Client: One arginine stands out at this site: it sits on a strand of the target and forms a salt bridge with an aspartate in the binder's first loop. The target is a bacterial DUF4188 domain-containing protein, and the binder is a nanobody.
Target sequence: MVIPMPPIDPRRMSARIEGDFVVFLIGLRINAWHKPQKWFPALMAMPRMLQELAARPVEETGFLGHNGLNRHCIVQYWRSFDHLESYARAPDRSHFPAWTAFNARMKDSRGDVGIWHETYLVRAGDFEAIYSGMPPYGLGRVAERVPATGSRNAARGRLRTTAPTRD
Starting nanobody sequence: EVQLVESGGGLVQPGGSLRLSCAASGRDFSNLNMGWFRQAPGKGRELVASIRAIFGGAYYPDSVEGRFTISRDNAKRMVYLQMNSLRAEDTAVYYCAAWPAYKTSGEAEYWGQGTQVTVSS

The two are predicted to dock like this:
């Protein structure tokens, strides 16, 4: 089965998102390639975990979306750090079986599968994004996509989208 | 800017089925969460179904889970609510609503005019 590619927007597009948000980067490194029983289930769990999050409303999880599947680095967008932390602690694991299984595997890996993550807290307006000839991508999958015209034509103008224009 | 137009409301007997449609016009339909709210006389407006822009995840409160199904067709810019096993307490004006992918249903920004659903024998 061939999965259709999303249509592109040939215009220069920017992103608009109100309020603070969180960018979370997470990835896997396969350290013991000769142990597929260790890394293959962990690798396959990543898309299932994202699907579990996406099946819930933003109100419940604070999960806004992600940039696509890349085992080296998945970029996730979250409403707040508290939402991300609550998911990571999974107080009701019955609702997130893929997360529970993944967490158990990483606990047992003993370095056979490495994991890394970085978390960035973004204050409202402290970002800029541009997309040319792109389908919805990155932050533009979760934020409102707007043409990069007028004050949004240059990167500095996009960084000031939450500040009064007179200042 | 998004305009939403509901259709498909009407009178139906208890246990019957009805399918509501919502046509969306304007930009960026694929980047909007969509939902259905209802408001019975003398009551507040309540969410009965929502579907995420990203990944298509659907949510239902307990009062309608298993009976209502929301779906969307991005190519046609349509949102549907299939209502089965209807009860008298489902009688209400049903509103189509939309909000940006990063927002919650309590922050709905765009609303239709509503369509009446009446369940009575």
């Amino acid at each position: 089965m061939v999965i259709p590619m999303p249509p592109i927007d040939p215009r220069r597009m920017s992103a608009r998102i109100e309020g603070d948000f969180v960018v979370f980067l997470i990835g896997l490194r396969i350290n013991a390639w000769h142990k597929p029983q260790k890394w293959f289930p962990a690798l396959m769990a990543m898309p299932r975990m994202l699907q579990e999050l996406a099946a819930r409303p933003v109100e419940e999880t604070g999960f806004l979306g992600h940039n696509g599947l890349n085992r080296h680095c998945i970029v996730q967008y979250w409403r707040s750090f508290d939402h991300l932390e609550s998911y990571a602690r999974a107080p009701d694991r019955s609702h997130f079986p893929a997360w529970t299984a993944f967490n158990a595997r990483m606990k047992d890996s003993r370095g056979d599968v490495g994991i890394w993550h970085e978390t960035y807290l973004v204050r409202a307006g402290d970002f800029e994004a541009i997309y040319s000839g792109m389908p919805p991508y990155g932050l533009g999958r979760v934020a409102e996509r707007v043409p990069a015209t007028g004050s949004r034509n240059a990167a500095r103008g996009r960084l000031r989208t939450t500040a009064p224009t007179r200042d | 800017e998004v305009q939403l137009v509901e259709s498909g409301g009407g009178l139906v007997q208890p246990g019957g089925s009805l399918r509501l449609s919502c046509a969306a016009s304007g930009r960026d339909f694929s980047n909007l969460n969509m939902g259905w709210f209802r408001q019975a006389p003398g009551k507040g407006r309540e969410l009965v179904a929502s579907i995420r822009a990203i990944f298509g995840g659907a949510y239902y409160p307990d009062s309608v889970e298993g009976r209502f199904t929301i779906s969307r067709d991005n190519a046609k810019r349509m949102v549907y609510l299939q209502m089965n096993s209807l009860r008298a307490e489902d009688t209400a004006v049903y509103y189509c609503a939309a909000w940006p992918a990063y927002k919650t249903s309590g922050e709905a920004e765009y609303w239709g005019q509503g369509t009446q659903v009446t369940v009575s024998s």
What else holds the starting complex together?

Consultant: All structures and binding effects here are computed; none is measured, and whether any design really binds is unknown. Numbering runs sequentially along each chain. The arginine is target Arg145, and its partner is binder Asp28. In CDR2, the side chain of Arg52 hydrogen-bonds to the backbone of target Arg56, Phe63 and Leu64, while Phe55 rests on target Ala54 and His66. In CDR3, Tyr102 lies against target Ile17, Glu18 and Leu64, Lys103 pairs with Glu18, and Ser105 hydrogen-bonds to target Glu59.

Client: The first step is in CDR2. Is p.Gly57Arg bad news for the binding of the nanobody?

Consultant: Yes, very bad news, by prediction, so the start remains the running best. Gly57 lies lightly beside target Ala54 and Ala55, on a helix. The variant's pose is too uncertain to show where Arg57 goes, but a long, charged side chain probably suits this tight, uncharged spot poorly.

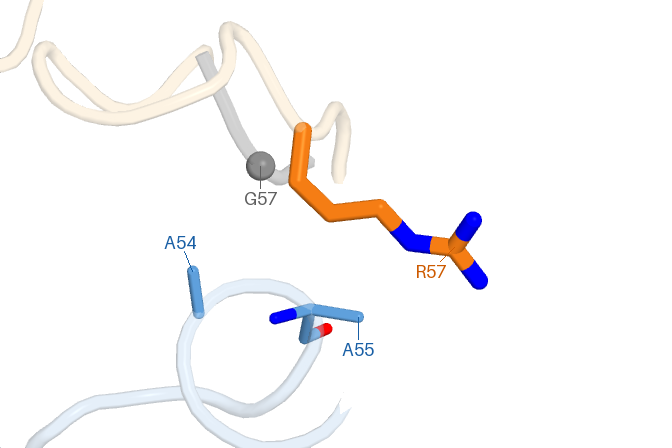
Close-up of p.Gly57Arg, with the old side chain in gray, the new one in orange and target Ala54 and Ala55 in blue. Each close-up shows one of several predicted models, with close polar atoms joined by dashes; the text goes by what most predictions agree on, which may be fewer bonds.

Client: Is complex formation with the target favoured or disfavoured by p.Phe55Leu+p.Tyr102His?

Consultant: Strongly disfavoured, the model predicts, and the running best stands. Phe55 covers target Ala54 and His66. Tyr102 touches Ile17, Glu18 and Leu64, and its side chain hydrogen-bonds to the backbone of Glu18. The new contacts can't be read with confidence. Histidine is smaller and more polar than tyrosine, which may cost contact, but the step doesn't separate the two changes.

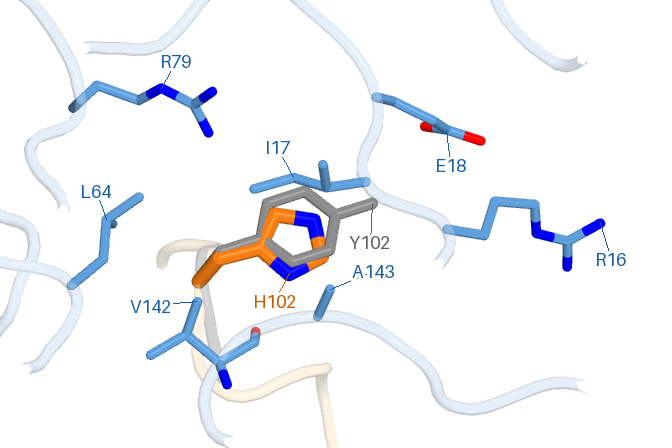
Close-up of p.Tyr102His beside target Ile17, Glu18, Leu64 and Val142.

Client: Should the p.Gly57Glu+p.Tyr59Asp variant bind the target worse than the running best?

Consultant: Yes, much worse than the reference, by prediction, and nothing is carried forward. Gly57 sits near target Ala54 and Ala55, and Tyr59 lies on target Pro57, in a loop. No reliable pose replaces that arrangement. Aspartate lacks tyrosine's aromatic surface, a likely loss against a proline, though Glu57 may share the blame.

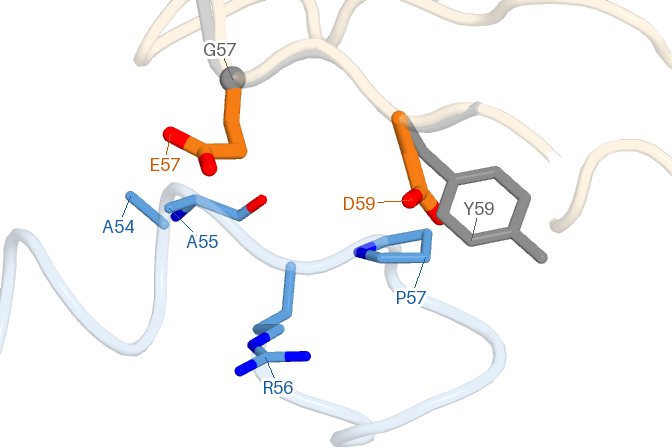
Close-up of p.Gly57Glu+p.Tyr59Asp, laid onto the earlier design's pose, near target Ala54, Ala55, Arg56 and Pro57.

Client: How should the p.Arg52Asp+p.Ile54Val+p.Tyr102His+p.Ser105Val variant be ranked against the running best in binding the target?

Consultant: Far below the reference in the predictions, so the running best is unchanged. Arg52 supplies three hydrogen bonds to target backbone, Ile54 covers target Arg141 and Val142, Tyr102 reaches Glu18, and Ser105 bonds to Glu59 through both backbone and side chain. The variant's own contacts are unclear. Valine's side chain can't hydrogen-bond as serine's does, which may contribute, but four changes at once leave the cause open.

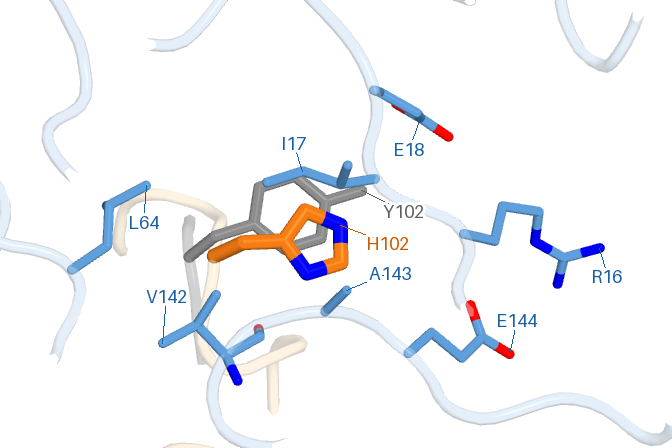
Close-up of p.Tyr102His, laid onto the earlier design's pose, near target Ile17, Glu18, Leu64 and Val142.

Client: Would p.Phe55Pro+p.Tyr59Leu disrupt binding to the target?

Consultant: Yes, binding is predicted to be worse, and the running best stays. Pro55 only grazes target Ala54 and Arg141, where Phe55 covered Ala54 and His66. Ile54 also loses Arg141 and Val142, while Leu59 keeps its contact with Pro57. Proline's smaller side chain probably covers less of the target, though the changes aren't tested apart.

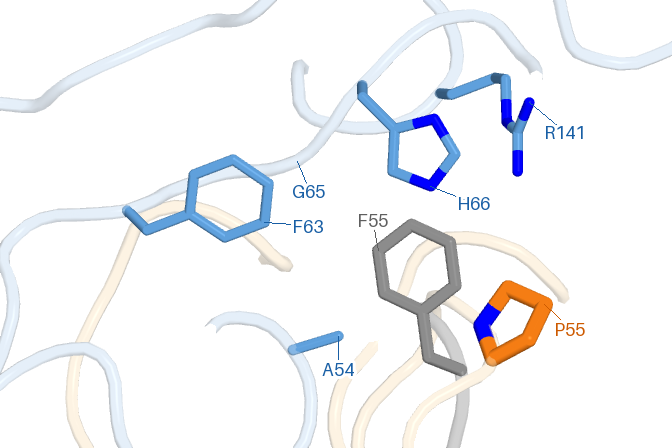
Close-up of p.Phe55Pro near target Ala54, His66 and Arg141.

Client: Is p.Pro100Leu, in CDR3, bad news for the binding of the nanobody?

Consultant: No, it's good news: predicted binding improves, and this variant becomes the running best. Pro100 has no lasting contact with the target, whereas Leu100 lies against target Glu144, on a strand. Tyr102 also gains contact with target Val142. Leucine's longer side chain probably reaches a surface that proline leaves uncovered.

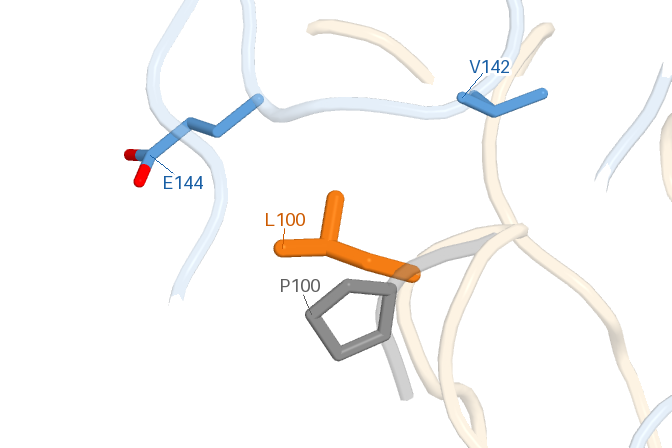
Close-up of p.Pro100Leu near target Val142 and Glu144.

Client: Is complex formation favoured or disfavoured by p.Tyr59Phe+p.Leu100Val+p.Tyr102Phe+p.Ser105Asn?

Consultant: Heavily disfavoured, according to the model, so Leu100 and its neighbours stay. In the running best, Tyr59 rests on Pro57, Leu100 on Glu144, and Ser105 bonds to Glu59. Tyr102 touches Ile17, Glu18, Leu64, Val142 and Ala143, and its side chain bonds to the Glu18 backbone. The new pose is unreliable. Phenylalanine has no hydroxyl to keep that last bond, a plausible cost among four untested alone.

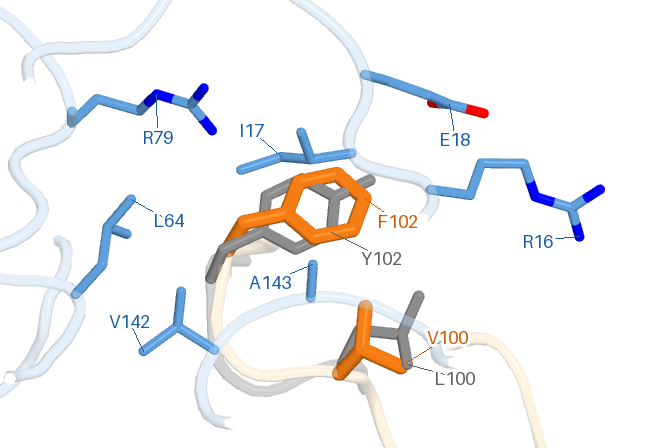
Close-up of p.Tyr102Phe and p.Leu100Val near target Ile17, Glu18, Leu64 and Val142.

Client: Should the p.Phe55Leu+p.Ser105Thr variant bind the target worse than the running best?

Consultant: No, it should bind much better, by prediction, and it becomes the running best. Leu55 keeps Ala54 and His66 and adds target Leu50 and Gln51, on the same helix as Ala54. Thr105 keeps both hydrogen bonds to Glu59 and adds side-chain contact with it. Arg52 gains Ala54, and Ile54 gains Gly65. Against that, Tyr102 loses its packing on Glu18, and Lys103 its salt bridge there. Leucine probably suits this largely greasy patch, but the credit can't be divided between the two changes.

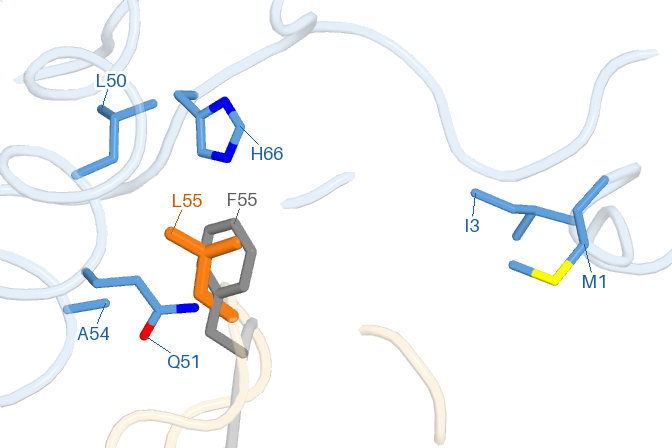
Close-up of p.Phe55Leu near target Leu50, Gln51, Ala54 and His66.

Client: How should the p.Glu109Lys variant be ranked against the running best?

Consultant: About level with the reference in the predictions, so it isn't carried forward. Neither Glu109 nor Lys109 holds a lasting contact with the target. Lys103 regains its salt bridge with target Glu18, yet the ranking barely responds. Reversing the charge probably matters little at a position off the interface.

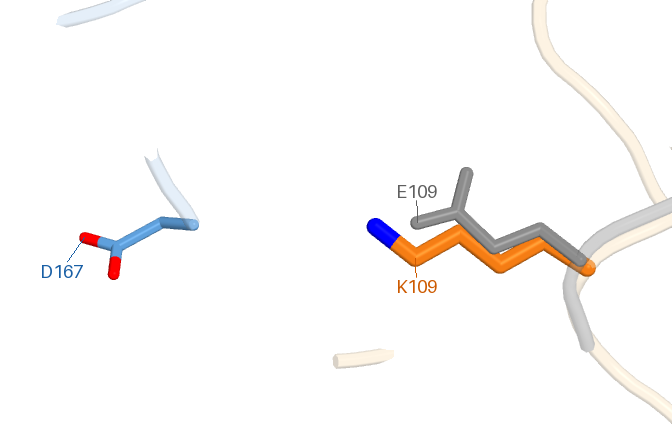
Close-up of p.Glu109Lys near target Asp167.

Client: Would p.Arg27Ser+p.Thr105Ser disrupt binding to the target?

Consultant: Yes, severely, the model predicts, and the running best keeps Arg27 and Thr105. Ser105 retains a side-chain hydrogen bond to Glu59 but loses the backbone one and the packing. Leu55 also loses Gln51. Arg27 sat near target Arg11, a like charge, so removing it doesn't obviously explain the drop. Serine's lack of threonine's methyl group may reduce contact at Glu59, but the step doesn't isolate that.

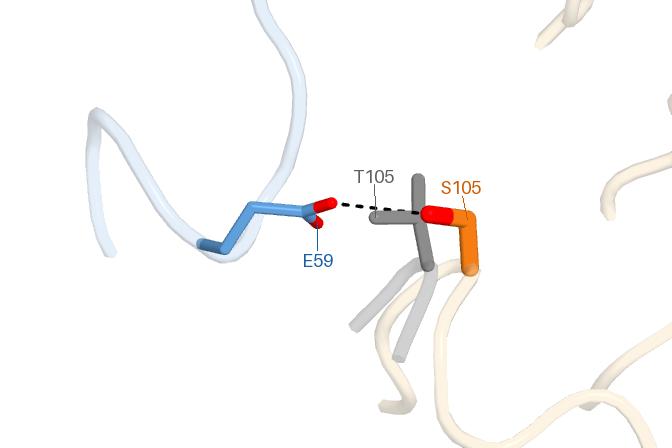
Close-up of p.Thr105Ser near target Glu59.

Client: Is p.Ile54Met+p.Leu55Ile+p.Tyr59Phe+p.Tyr102Asn bad news for the binding of the nanobody?

Consultant: Yes, very bad news, by prediction, so none of the four is kept. Met54 trades target Gly65 and Val142 for Pro136 and Arg141. Ile55 loses every lasting contact, and Phe59 keeps Pro57 but not Arg56. Asn102 holds Ile17 and Leu64, but its side chain now bonds to the backbone of Val142 instead of Glu18. Ser30 loses a hydrogen bond to Arg145, while Lys103 regains Glu18. Asparagine lacks tyrosine's broad aromatic ring, one likely cost among several.

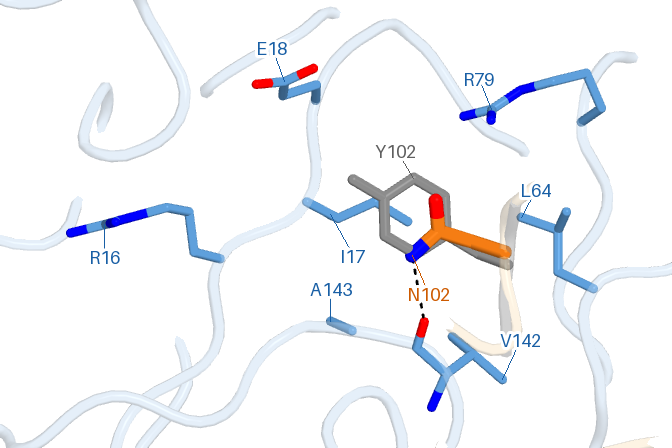
Close-up of p.Tyr102Asn near target Ile17, Glu18, Leu64, Val142 and Ala143.

Client: Is complex formation favoured or disfavoured by p.Leu55Ser?

Consultant: Strongly disfavoured in the predictions, and Leu55 stays in the running best. Ser55 keeps Ala54 and bonds to its backbone, but loses Leu50, Gln51 and His66. Nearby, Ile54 loses Gly65 and Val142. Lys103 regains its salt bridge with Glu18 without rescuing the design. A small, polar side chain probably can't replace leucine's greasy surface, and here the change stands alone.

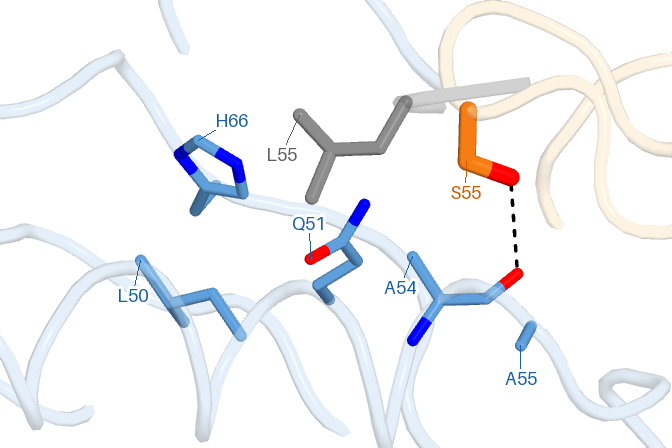
Close-up of p.Leu55Ser near target Leu50, Gln51, Ala54 and His66.

Client: Should the p.Leu100Ile variant bind the target worse than the running best?

Consultant: No, about the same as the reference, by prediction, so the running best keeps Leu100. Ile100 shifts from Glu144 to neighbouring Ala143, and Ser30 loses its hydrogen bond to Arg145. The two side chains are alike in size and greasiness, which probably explains the small effect.

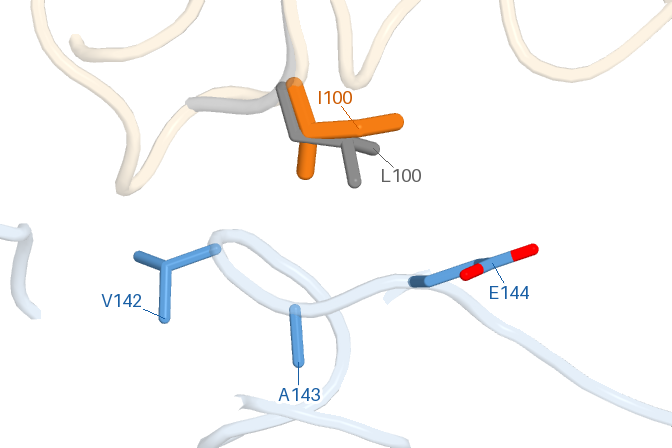
Close-up of p.Leu100Ile near target Val142, Ala143 and Glu144.

Client: How should the p.Arg52Leu+p.Lys103Trp variant be ranked against the running best?

Consultant: Far below the reference, the model predicts, so both original residues remain. Arg52 lies on target Ala54 and bonds to the backbone of Arg56, Phe63 and Leu64. Lys103 only brushes Glu18 and Val58. The variant's contacts can't be trusted, but leucine's side chain can't form hydrogen bonds, so losing Arg52 is a likely part of the cost.

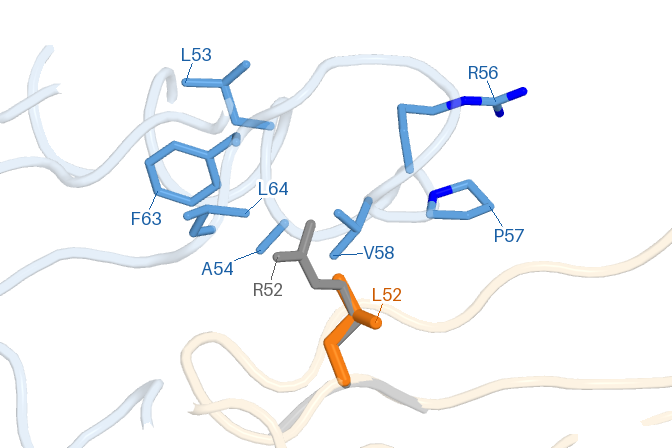
Close-up of p.Arg52Leu, laid onto the earlier design's pose, near target Ala54, Arg56, Phe63 and Leu64.

Client: Would p.Gly57Ile+p.Tyr59Thr disrupt binding to the target?

Consultant: Yes, badly, by prediction, and the running best is untouched. Ile57 does gain contact with Ala55, but Thr59 loses both Arg56 and Pro57. Arg52 loses Ala54 and its bond to the Leu64 backbone, and Ile54 loses Gly65. Lys103 regains Glu18. Threonine is much smaller than tyrosine and not aromatic, which may explain the contacts lost at 59, though not which change matters more.

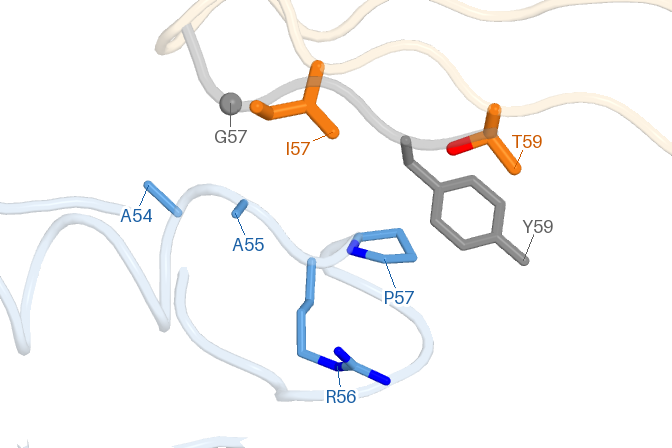
Close-up of p.Gly57Ile+p.Tyr59Thr near target Ala54, Ala55, Arg56 and Pro57.

Client: Is p.Tyr102Phe+p.Lys103Trp bad news for the binding of the nanobody?

Consultant: Yes, very bad news in the predictions, so Tyr102 and Lys103 stay. Tyr102 covers Ile17, Leu64, Val142 and Ala143 and bonds to the Glu18 backbone, and Lys103 sits loosely near Glu18. No dependable pose shows what replaces them. Phenylalanine loses the hydroxyl and tryptophan the positive charge, and either loss could matter beside Glu18.

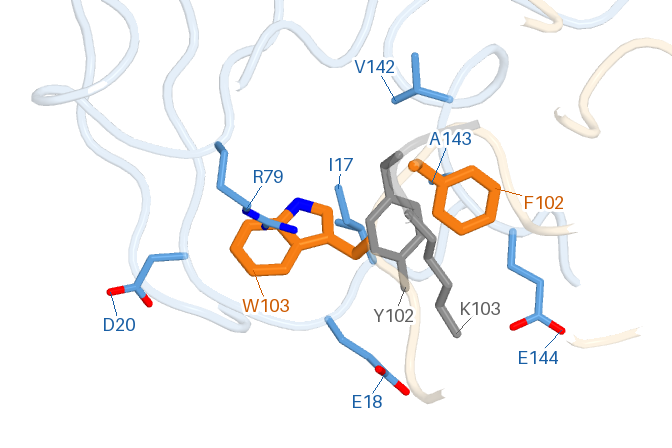
Close-up of p.Tyr102Phe+p.Lys103Trp, laid onto the earlier design's pose, near target Ile17, Glu18, Val142 and Ala143.

Client: Is complex formation favoured or disfavoured by p.Ser30Asn+p.Ala53Ser+p.Gly56Asn+p.Glu109Lys?

Consultant: Favoured, by prediction, and this variant becomes the running best. The contacts don't clearly explain why. Asn30 loses the hydrogen bond to Arg145 and only skims Pro7, Pro136 and Arg145. Ser53 touches Arg141 lightly, while Asn56 and Lys109 hold no lasting contact. Lys103 regains Glu18, but it also did so with p.Glu109Lys alone, which left the ranking level.

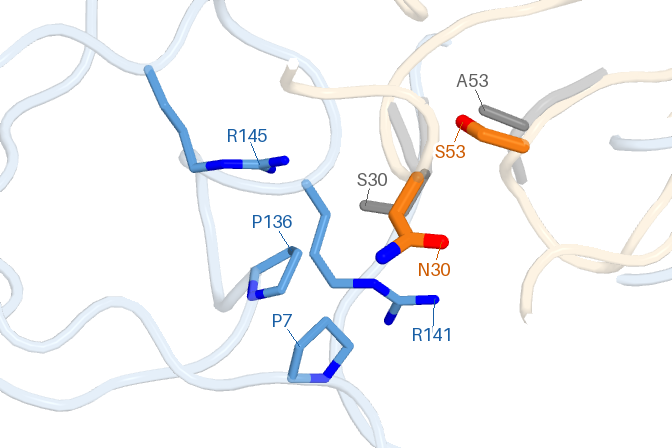
Close-up of p.Ser30Asn and p.Ala53Ser near target Pro7, Pro136, Arg141 and Arg145.

Client: Should the p.Arg52Ile+p.Leu55Asn+p.Ala58Ile+p.Leu100Tyr variant bind the target worse than the running best?

Consultant: Yes, far worse than the reference, the model predicts, and the running best stands. Arg52 anchors three backbone positions, Leu55 covers Leu50, Gln51, Ala54 and His66, Ala58 sits lightly by Ala55, and Leu100 rests on Glu144. The new pose is too uncertain to compare. Isoleucine can't replace arginine's side-chain hydrogen bonds, a probable cost, but the four changes remain tangled.

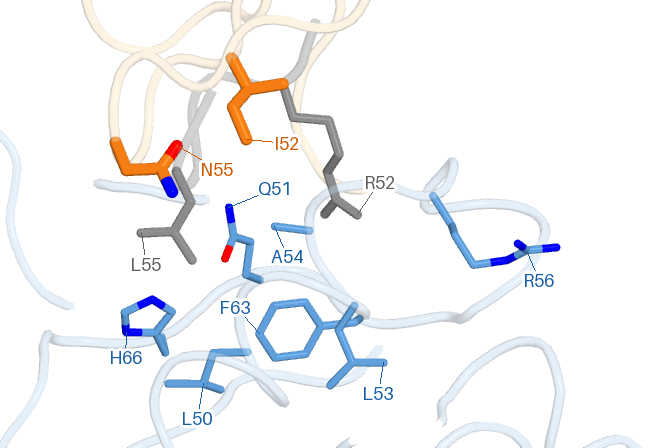
Close-up of p.Arg52Ile and p.Leu55Asn near target Gln51, Ala54, Arg56, Phe63 and His66.

Client: Which design finishes on top?

Consultant: The one carrying Asn30, Ser53, Leu55, Asn56, Leu100, Thr105 and Lys109, predicted to bind far better than the start.
Final nanobody sequence: EVQLVESGGGLVQPGGSLRLSCAASGRDFNNLNMGWFRQAPGKGRELVASIRSILNGAYYPDSVEGRFTISRDNAKRMVYLQMNSLRAEDTAVYYCAAWLAYKTTGEAKYWGQGTQVTVSS

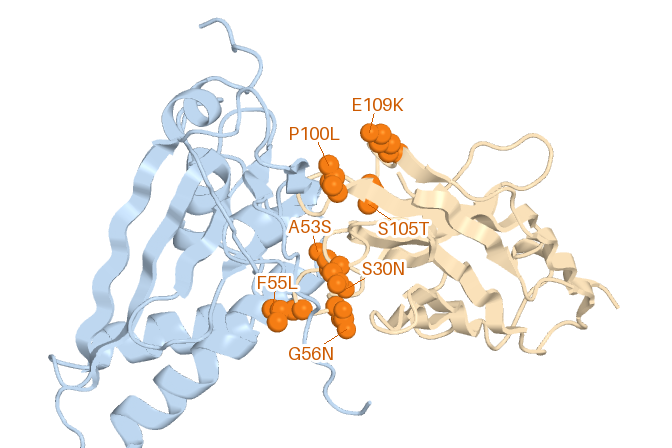
The whole final complex, with the target in pale blue, the binder in pale orange and the side chains that differ from the start as orange spheres.

Client: What does this target want from a binder?

Consultant: The predictions favor a greasy, medium-sized side chain at 55, where leucine meets Leu50, Ala54 and His66. Serine alone fails badly there, and proline, isoleucine and asparagine do poorly in company. At 100, leucine beats proline, and isoleucine serves about as well.

They also favor keeping Arg52 for the target's backbone, Tyr102 for the groups around Glu18 and Val142, and Tyr59 for Pro57. Every replacement tried at these three ranks lower, but always alongside other changes, so their separate weights are uncertain. Threonine at 105 suits Glu59, with the same caution.

Gly57 is best left small: arginine alone is heavily penalised, and glutamate and isoleucine fail in company. Asp28 keeps its salt bridge with Arg145 in the final design, though no change tests it. The pairing of Lys103 with Glu18 comes and goes without tracking the ranking, so it looks helpful at most. Position 109 tolerates either charge.

Above all, avoid polar side chains at 55 and bulk at 57, and be wary of trading away the hydrogen-bonding side chains at 52 and 102.